User: My target is an HNH endonuclease, possibly just one domain of it. Where does my 92-residue minibinder sit on it?

Target: MGKNWDWSYQKGREKRMELEVDARMHNMPFDPRKIPLHSHCGTMQSHFNKGWQSVRAIDIQLRVDGQQSYKNAREALKKRFGESNGR

Starting binder: SAQDVIDLLRLVLRKLKETGFSASEIKEIYLQAVEIVRLLSQVFLELIEEVESDGEDEEATEEILREIRRAHREFMREAGGVLREIFDLMNQ

In silico complex, binder last:
Amino acid sequence: MGKNWDWSYQKGREKRMELEVDARMHNMPFDPRKIPLHSHCGTMQSHFNKGWQSVRAIDIQLRVDGQQSYKNAREALKKRFGESNGR
Amino acid sequence: SAQDVIDLLRLVLRKLKETGFSASEIKEIYLQAVEIVRLLSQVFLELIEEVESDGEDEEATEEILREIRRAHREFMREAGGVLREIFDLMNQ
């Protein structure tokens, strides 16, 4: 069993998430049909494509809202308990 | 607030129950949720370290540390509960 195929699948997911989230954060259009070239090996590219295509709206929503919720929570905690004497 | 993260995780759990997801898809969501919880847990730990190193008033410092540790435990308890429910869906 080749670990390269699982690795390519995860790379497909990771790249899709990276590009789609980045586009949303910068209010730029994103076309999920434009799958990047990952490998000249057809089998590896096929697994990359499957990973790319497996990304659901909930994956993107969790990444976007999770980043924002984390940032808001971090800021609130620092204000409540953080560097009290600093400005 | 830390409650915003808890609320987001509960929303995600609700959506996973309402829509058919494969175990593999739920696993990916679970791992993302765990990472968010881990990152916020690290913020609590960093705050504890900062307060301990400032050490201006021993009594005031201990009170602040007690509150941070309490908030951290409460966050982890609630977040852990939601993560467990997502994990259980993954194994169905």
């Amino acid at each position: 069993m080749g670990k390269n195929w699982d690795w390519s699948y995860q790379k497909g997911r990771e790249k899709r998430m990276e590009l789609e989230v980045d586009a949303r954060m910068h209010n730029m259009p994103f076309d999920p049909r434009k799958i990047p070239l990952h490998s000249h090996c057809g089998t590896m590219q096929s697994h990359f494509n499957k990973g790319w295509q497996s990304v659901r709206a909930i994956d993107i929503q969790l990444r976007v809202d999770g980043q924002q919720s984390y940032k808001n929570a971090r800021e609130a905690l620092k204000k409540r308990f953080g560097e009290s004497n600093g400005r | 607030s830390a409650q915003d993260v808890i609320d987001l995780l509960r929303l995600v759990l609700r959506k996973l129950k309402e829509t058919g997801f494969s175990a593999s898809e739920i696993k990916e969501i679970y791992l993302q949720a765990v990472e968010i919880v881990r990152l916020l847990s690290q913020v609590f730990l960093e705050l504890i370290e900062e307060v301990e190193s400032d050490g201006e008033d021993e009594e005031a410092t201990e009170e602040i540390l007690r509150e941070i540790r309490r908030a951290h435990r409460e966050f982890m308890r609630e977040a852990g509960g939601v993560l467990r429910e997502i994990f259980d869906l993954m194994n169905q």

Model: It lies along a helical stretch of the target, from I58 and L62 past Y70 to L77 and F81, with the charged R13, R56 and D59 at one end. All structures and binding changes here are computed by a model, and none is measured.

User: Is the E28W+Q32W+I68W variant worth synthesizing if my goal is higher predicted affinity?

Model: Binder E28 makes a salt bridge with target R13 and a hydrogen bond to Q10. Binder Q32 hydrogen-bonds to target D59 and R63 and touches L62, while binder I68 meets target F81. The variant is predicted to bind far worse, so no. It has no reliable modelled placement, perhaps because bulky rings replace polar partners, but no single mutation can be blamed.

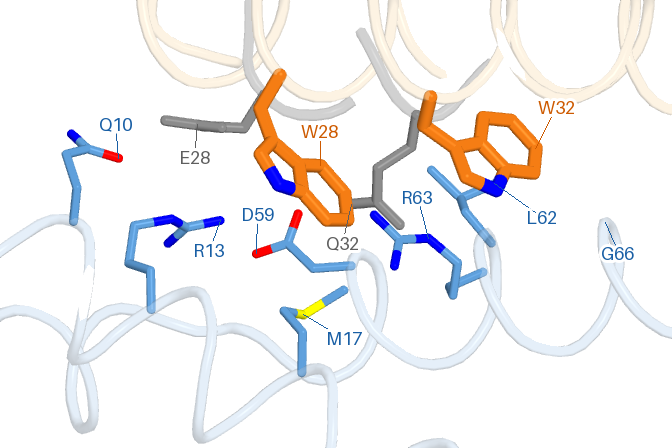
Binder mutations Q32W+E28W are shown with old side chains in gray, new ones in orange, and target residues, including R13, D59 and R63, in blue. Here and below, any dashes link polar atoms that lie close in one sampled model; the description keeps to bonds found in a majority of the models.

User: What impact does G20Y+V43Y have on predicted binding strength?

Model: Binder G20, in a loop, only grazes target R56, and binder V43 nestles against target Y70, R74 and L77. Predicted binding strength decreases. Y20 stays marginal, while Y43 loses target Y70. Tyrosine may be too large for valine's niche, though the two mutations are not separated.

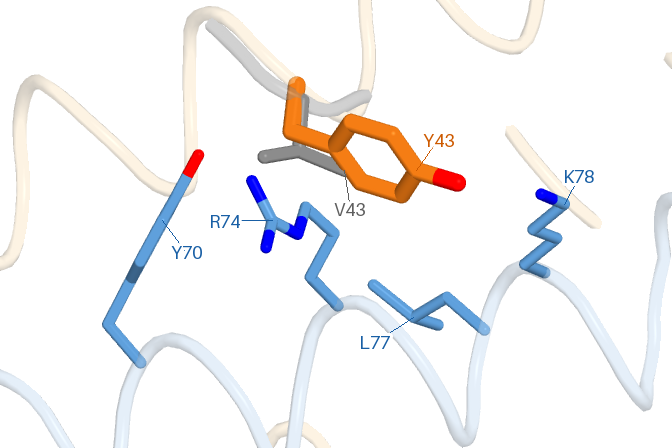
Binder mutation V43Y is shown with target Y70, R74, L77 and K78.

User: In the model, does E28K+Q32R tighten or loosen the complex?

Model: Binder E28 pairs with target R13 and Q10, and binder Q32 with target D59 and R63. The modelled complex loosens greatly, leaving no dependable pose. Reversing the charge beside target R13 is a plausible cause, but this pair cannot show each mutation's share.

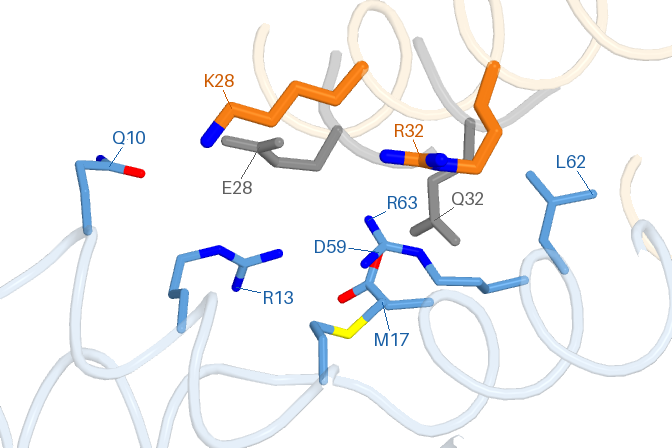
Binder mutations Q32R+E28K are shown near target Q10, R13, D59 and R63.

User: Is I29R worth making, going by its predicted binding?

Model: Binder I29 rests against target I58 and D59. The variant is expected to bind worse, so no. R29 forms a salt bridge with target D59 and touches L62, but sits near the positive R13 and R56, and binder Q32 loses its bond to D59. Repulsion and that lost bond may outweigh the new pairing.

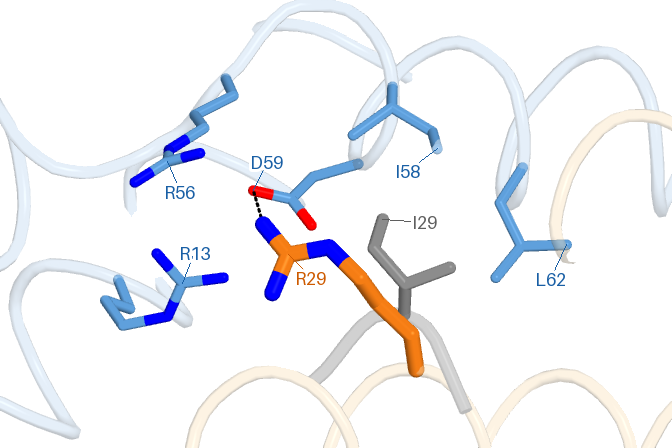
Binder mutation I29R is shown among target R13, R56, D59 and L62.

User: How does L47W affect computed binding strength?

Model: Binder L47 lies against target L77, K78 and F81. Predicted binding strength drops sharply. The model cannot place the variant with confidence, so new contacts are unknown, but tryptophan may simply be too bulky here.

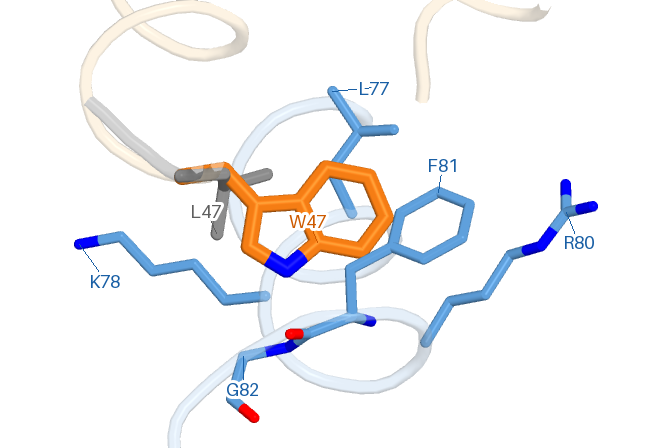
Binder mutation L47W is overlaid on the earlier pose, beside target L77, K78 and F81.

User: Does L39V tighten or loosen the modelled complex?

Model: Binder L39 leans on target Y70. The mutation loosens the modelled complex. V39 touches target G66 and Y70, but the binder sits differently, suggesting that the shorter, beta-branched side chain supports the original arrangement less well.

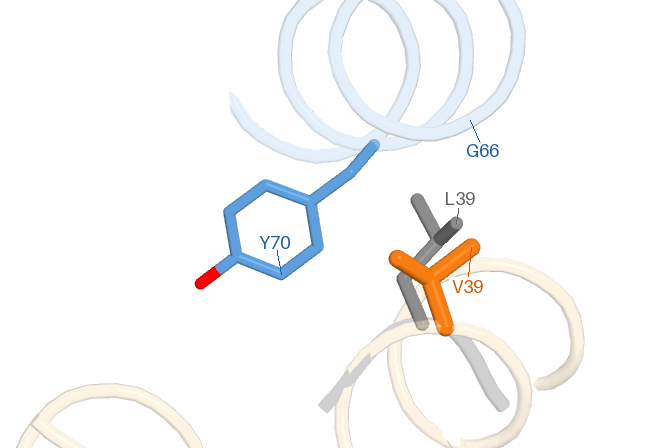
Binder mutation L39V is shown near target G66 and Y70, with the old binder overlaid on the new pose.

User: Would L40I+F44I be worth synthesizing?

Model: Binder L40 contacts target Y70, A73 and L77, and binder F44 also meets L77. This variant is predicted to bind much worse, so no. No trustworthy pose emerges. Both positions stay hydrophobic, so shape likely matters at one or both.

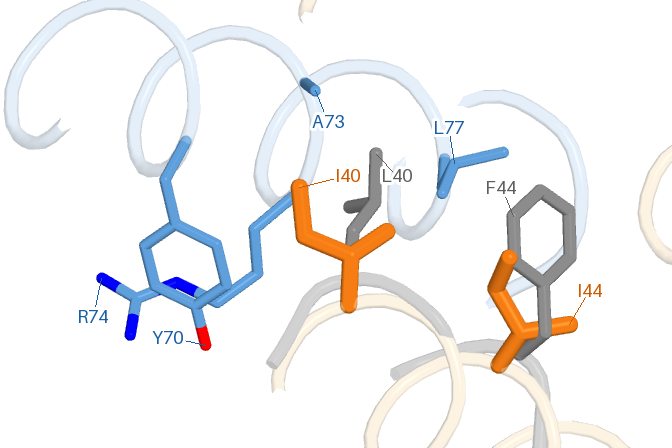
Binder mutations L40I+F44I are overlaid on the earlier pose, by target Y70, A73 and L77.

User: What does K15E+G20A do to modelled binding strength?

Model: Binder K15 touches target I58, and binder G20 brushes target R56. Predicted binding is essentially unaffected, so the starting binder remains the best design so far. E15 and A20 keep the same contacts, suggesting that the contact with I58 does not depend on charge.

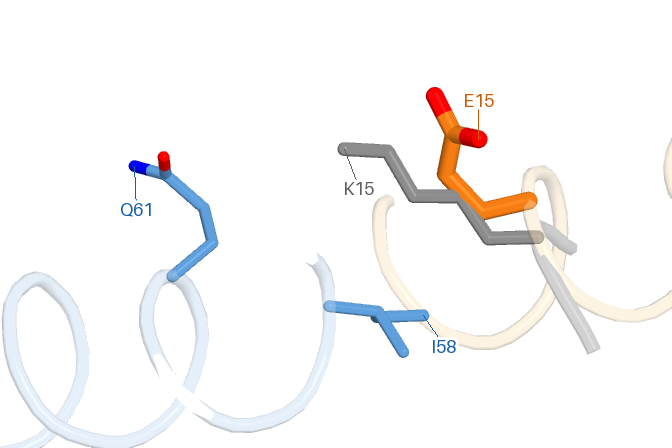
Binder mutation K15E is shown with target I58 and Q61.

User: Does E25Y+I64M make the modelled complex tighter or looser?

Model: Binder E25 has a salt bridge with target R56, and binder I64 scarcely reaches target F81. The modelled complex tightens, making this the best design so far, and both mutations carry forward. Y25 lies against target R56 and D59 and hydrogen-bonds to D59, while M64 settles against F81, though binder L16 loses target I58. Tyrosine's ring and hydroxyl, methionine's reach, or both could explain the gain.

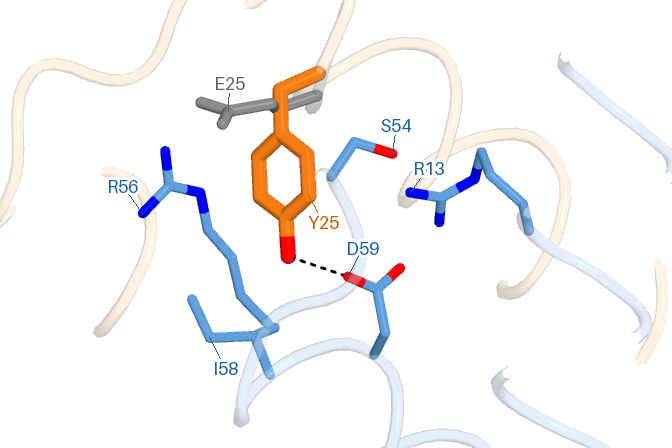
Binder mutation E25Y is shown near target R56, I58 and D59.

User: Is adding L8H worthwhile for higher predicted affinity?

Model: Binder L8 sits against target L62 and D65. Binding is predicted to improve, so it is likely worth it, and H8 joins the best design so far. It touches target D65, G66 and S69, a small-residue and polar patch that may suit histidine better than leucine. Elsewhere, binder Q32 and L40 gain contact with target R63 and L77 respectively, while binder K15 loses target I58 and Q61, and binder F21 eases off target R56.

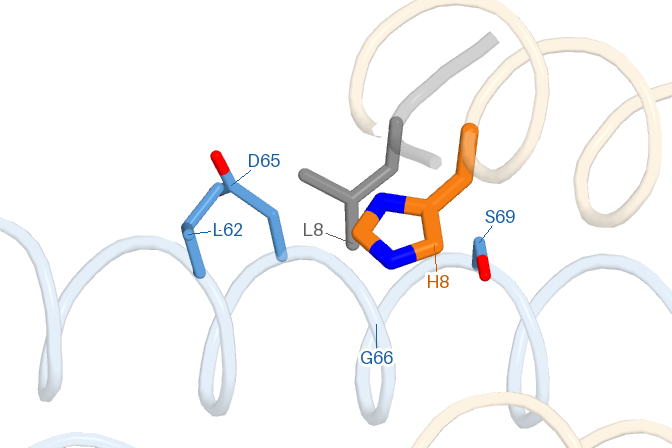
Binder mutation L8H is shown with target L62, D65, G66 and S69.

User: What is the impact of I29M+L39H+V51A on computed binding strength?

Model: Binder I29 and V51 now only skim target L62 and F81 respectively, while binder L39 rests on target Y70. Predicted strength is about the same, so these mutations are not kept. M29 stays marginal, A51 has no steady contact, and H39 retains Y70. Binder H8 gains hydrogen bonds to target D65 and the G66 backbone but loses S69, so the changes may balance out.

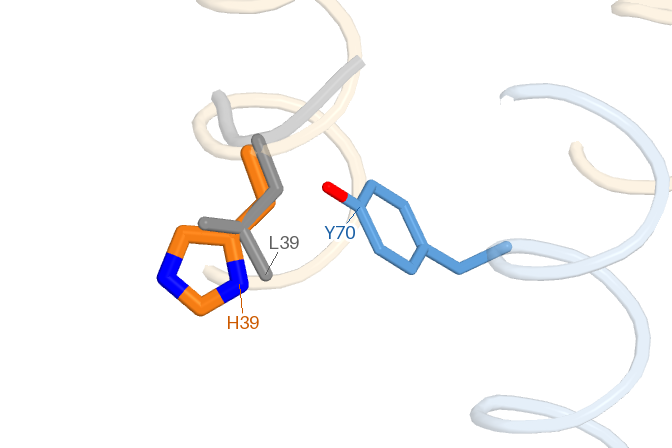
Binder mutation L39H is shown beside target Y70.

User: In the model, does H8T+I36E+L47I tighten or loosen the complex?

Model: Binder H8 covers target D65, G66 and S69, binder I36 lies over G66, and binder L47 meets target L77, K78 and F81. The modelled complex becomes far looser, without a reliable pose. Burying a charge against glycine could be costly, as could either beta-branched replacement, but their effects cannot be disentangled.

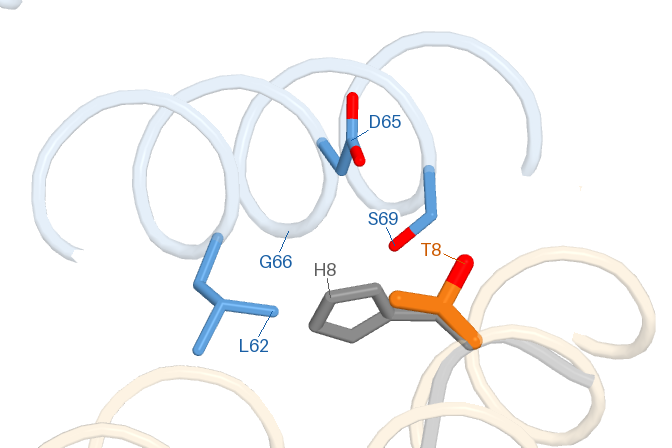
Binder mutation H8T is overlaid on the earlier pose, near target D65, G66 and S69.

User: Judging by predicted binding, should I synthesize L40W?

Model: Binder L40 fits among target Y70, A73 and L77. The variant is predicted to bind far worse, so no. W40 touches target A73, A76 and L77, and the binder shifts. Despite some new contacts elsewhere, binder V5 loses target S69, and binder H8 loses target D65 and G66. The large ring seems to push the binder out of register.

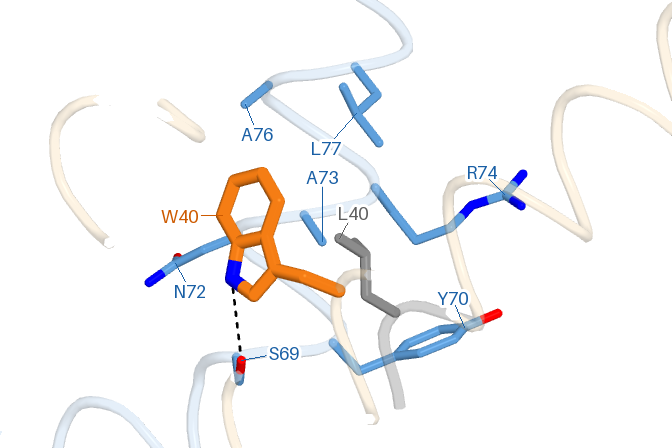
Binder mutation L40W is shown with target Y70, A73, A76 and L77.

User: How does K15Y+F21E+Q32R change modelled binding strength?

Model: Binder K15 and F21 now hardly reach target L62 and R56 respectively, and binder Q32 touches and hydrogen-bonds to target R63. Predicted strength increases, and all three mutations enter the best design so far. Y15 covers target I58 and L62, and E21 forms a salt bridge with R56. R32 lies against target R63 despite their like charges. The added hydrophobic contact and charge pair may drive the gain, with R32 merely tolerated, but no variant isolates them.

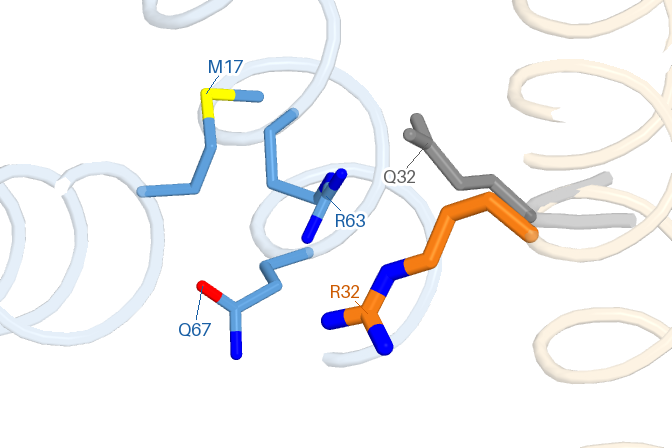
Binder mutation Q32R is shown with target M17, R63 and Q67.

User: Does I36L tighten or loosen the modelled complex?

Model: Binder I36 sits over target G66. The mutation does neither: the modelled complex is about as tight, and I36 stays. L36 keeps G66 and adds target Y70 without evident benefit, so either side chain appears to fit.

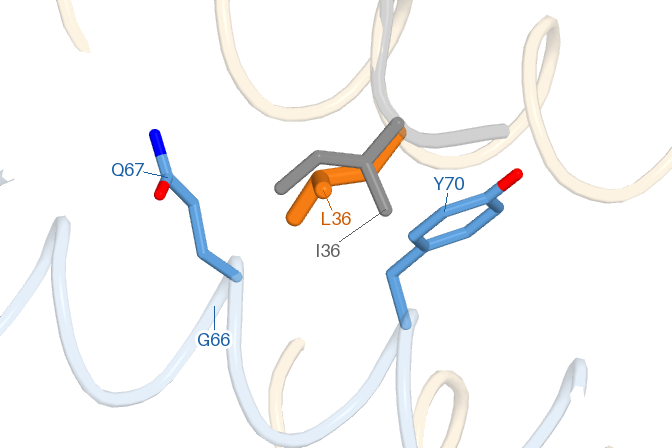
Binder mutation I36L is shown near target G66, Q67 and Y70.

User: Is E67Y worth synthesizing, given its predicted affinity?

Model: Binder E67 now makes only glancing contact with target F81. The variant is expected to bind far worse, so no. The model finds no convincing placement, and so slight an original contact does not explain a loss this large.

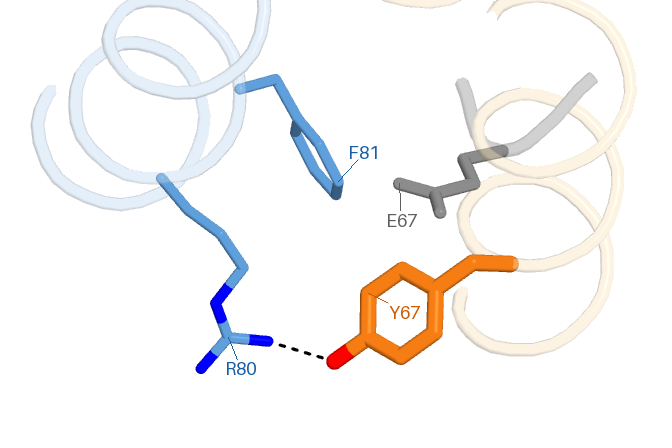
Binder mutation E67Y is shown beside target R80 and F81.

User: Which design is best overall?

Model: The one carrying L8H+K15Y+F21E+E25Y+Q32R+I64M, which is predicted to bind far better than the start and has a confidently modelled interface.

Final binder: SAQDVIDHLRLVLRYLKETGESASYIKEIYLRAVEIVRLLSQVFLELIEEVESDGEDEEATEEMLREIRRAHREFMREAGGVLREIFDLMNQ

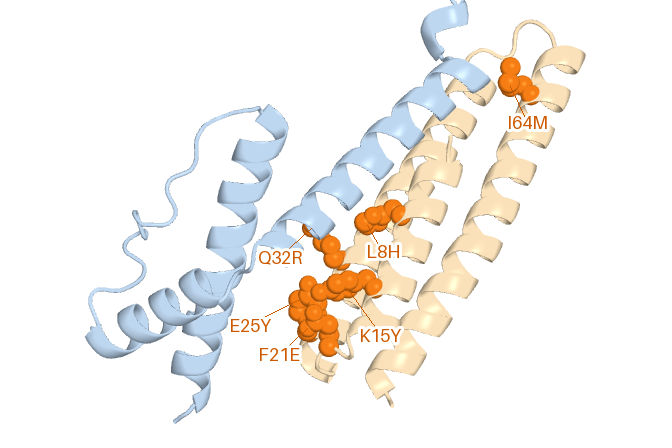
The whole final complex shows the target in pale blue and the binder in pale orange, with side chains that differ from the start as orange spheres.

User: What does this target want from a binder?

Model: The predictions favor a closely fitted hydrophobic face on the binder's second helix. Binder I36 covers target G66, and binder L39, L40, V43, F44 and L47 line the target's Y70, A73, L77 and F81. Leucine appears tolerated at binder position 36, and histidine at 39.

Around that core, they favor histidine at binder position 8 against target D65, G66 and S69, and glutamates at binder positions 21 and 28 facing target R56 and R13. Binder Y15 supplies a ring for target I58 and L62, and binder Y25 a hydrogen bond to target D59. Of the retained mutations, only L8H is tested alone, so the others are supported only in their groups.

The predictions argue against tryptophan at binder positions 40 or 47, valine at 39, arginine at 29 and tyrosine at 67. Combinations that replace binder E28, or put isoleucine at 40, 44 or 47, also fare poorly. Overall, the predictions favor preserving the core's shape while matching the surrounding side chains to the target's local chemistry.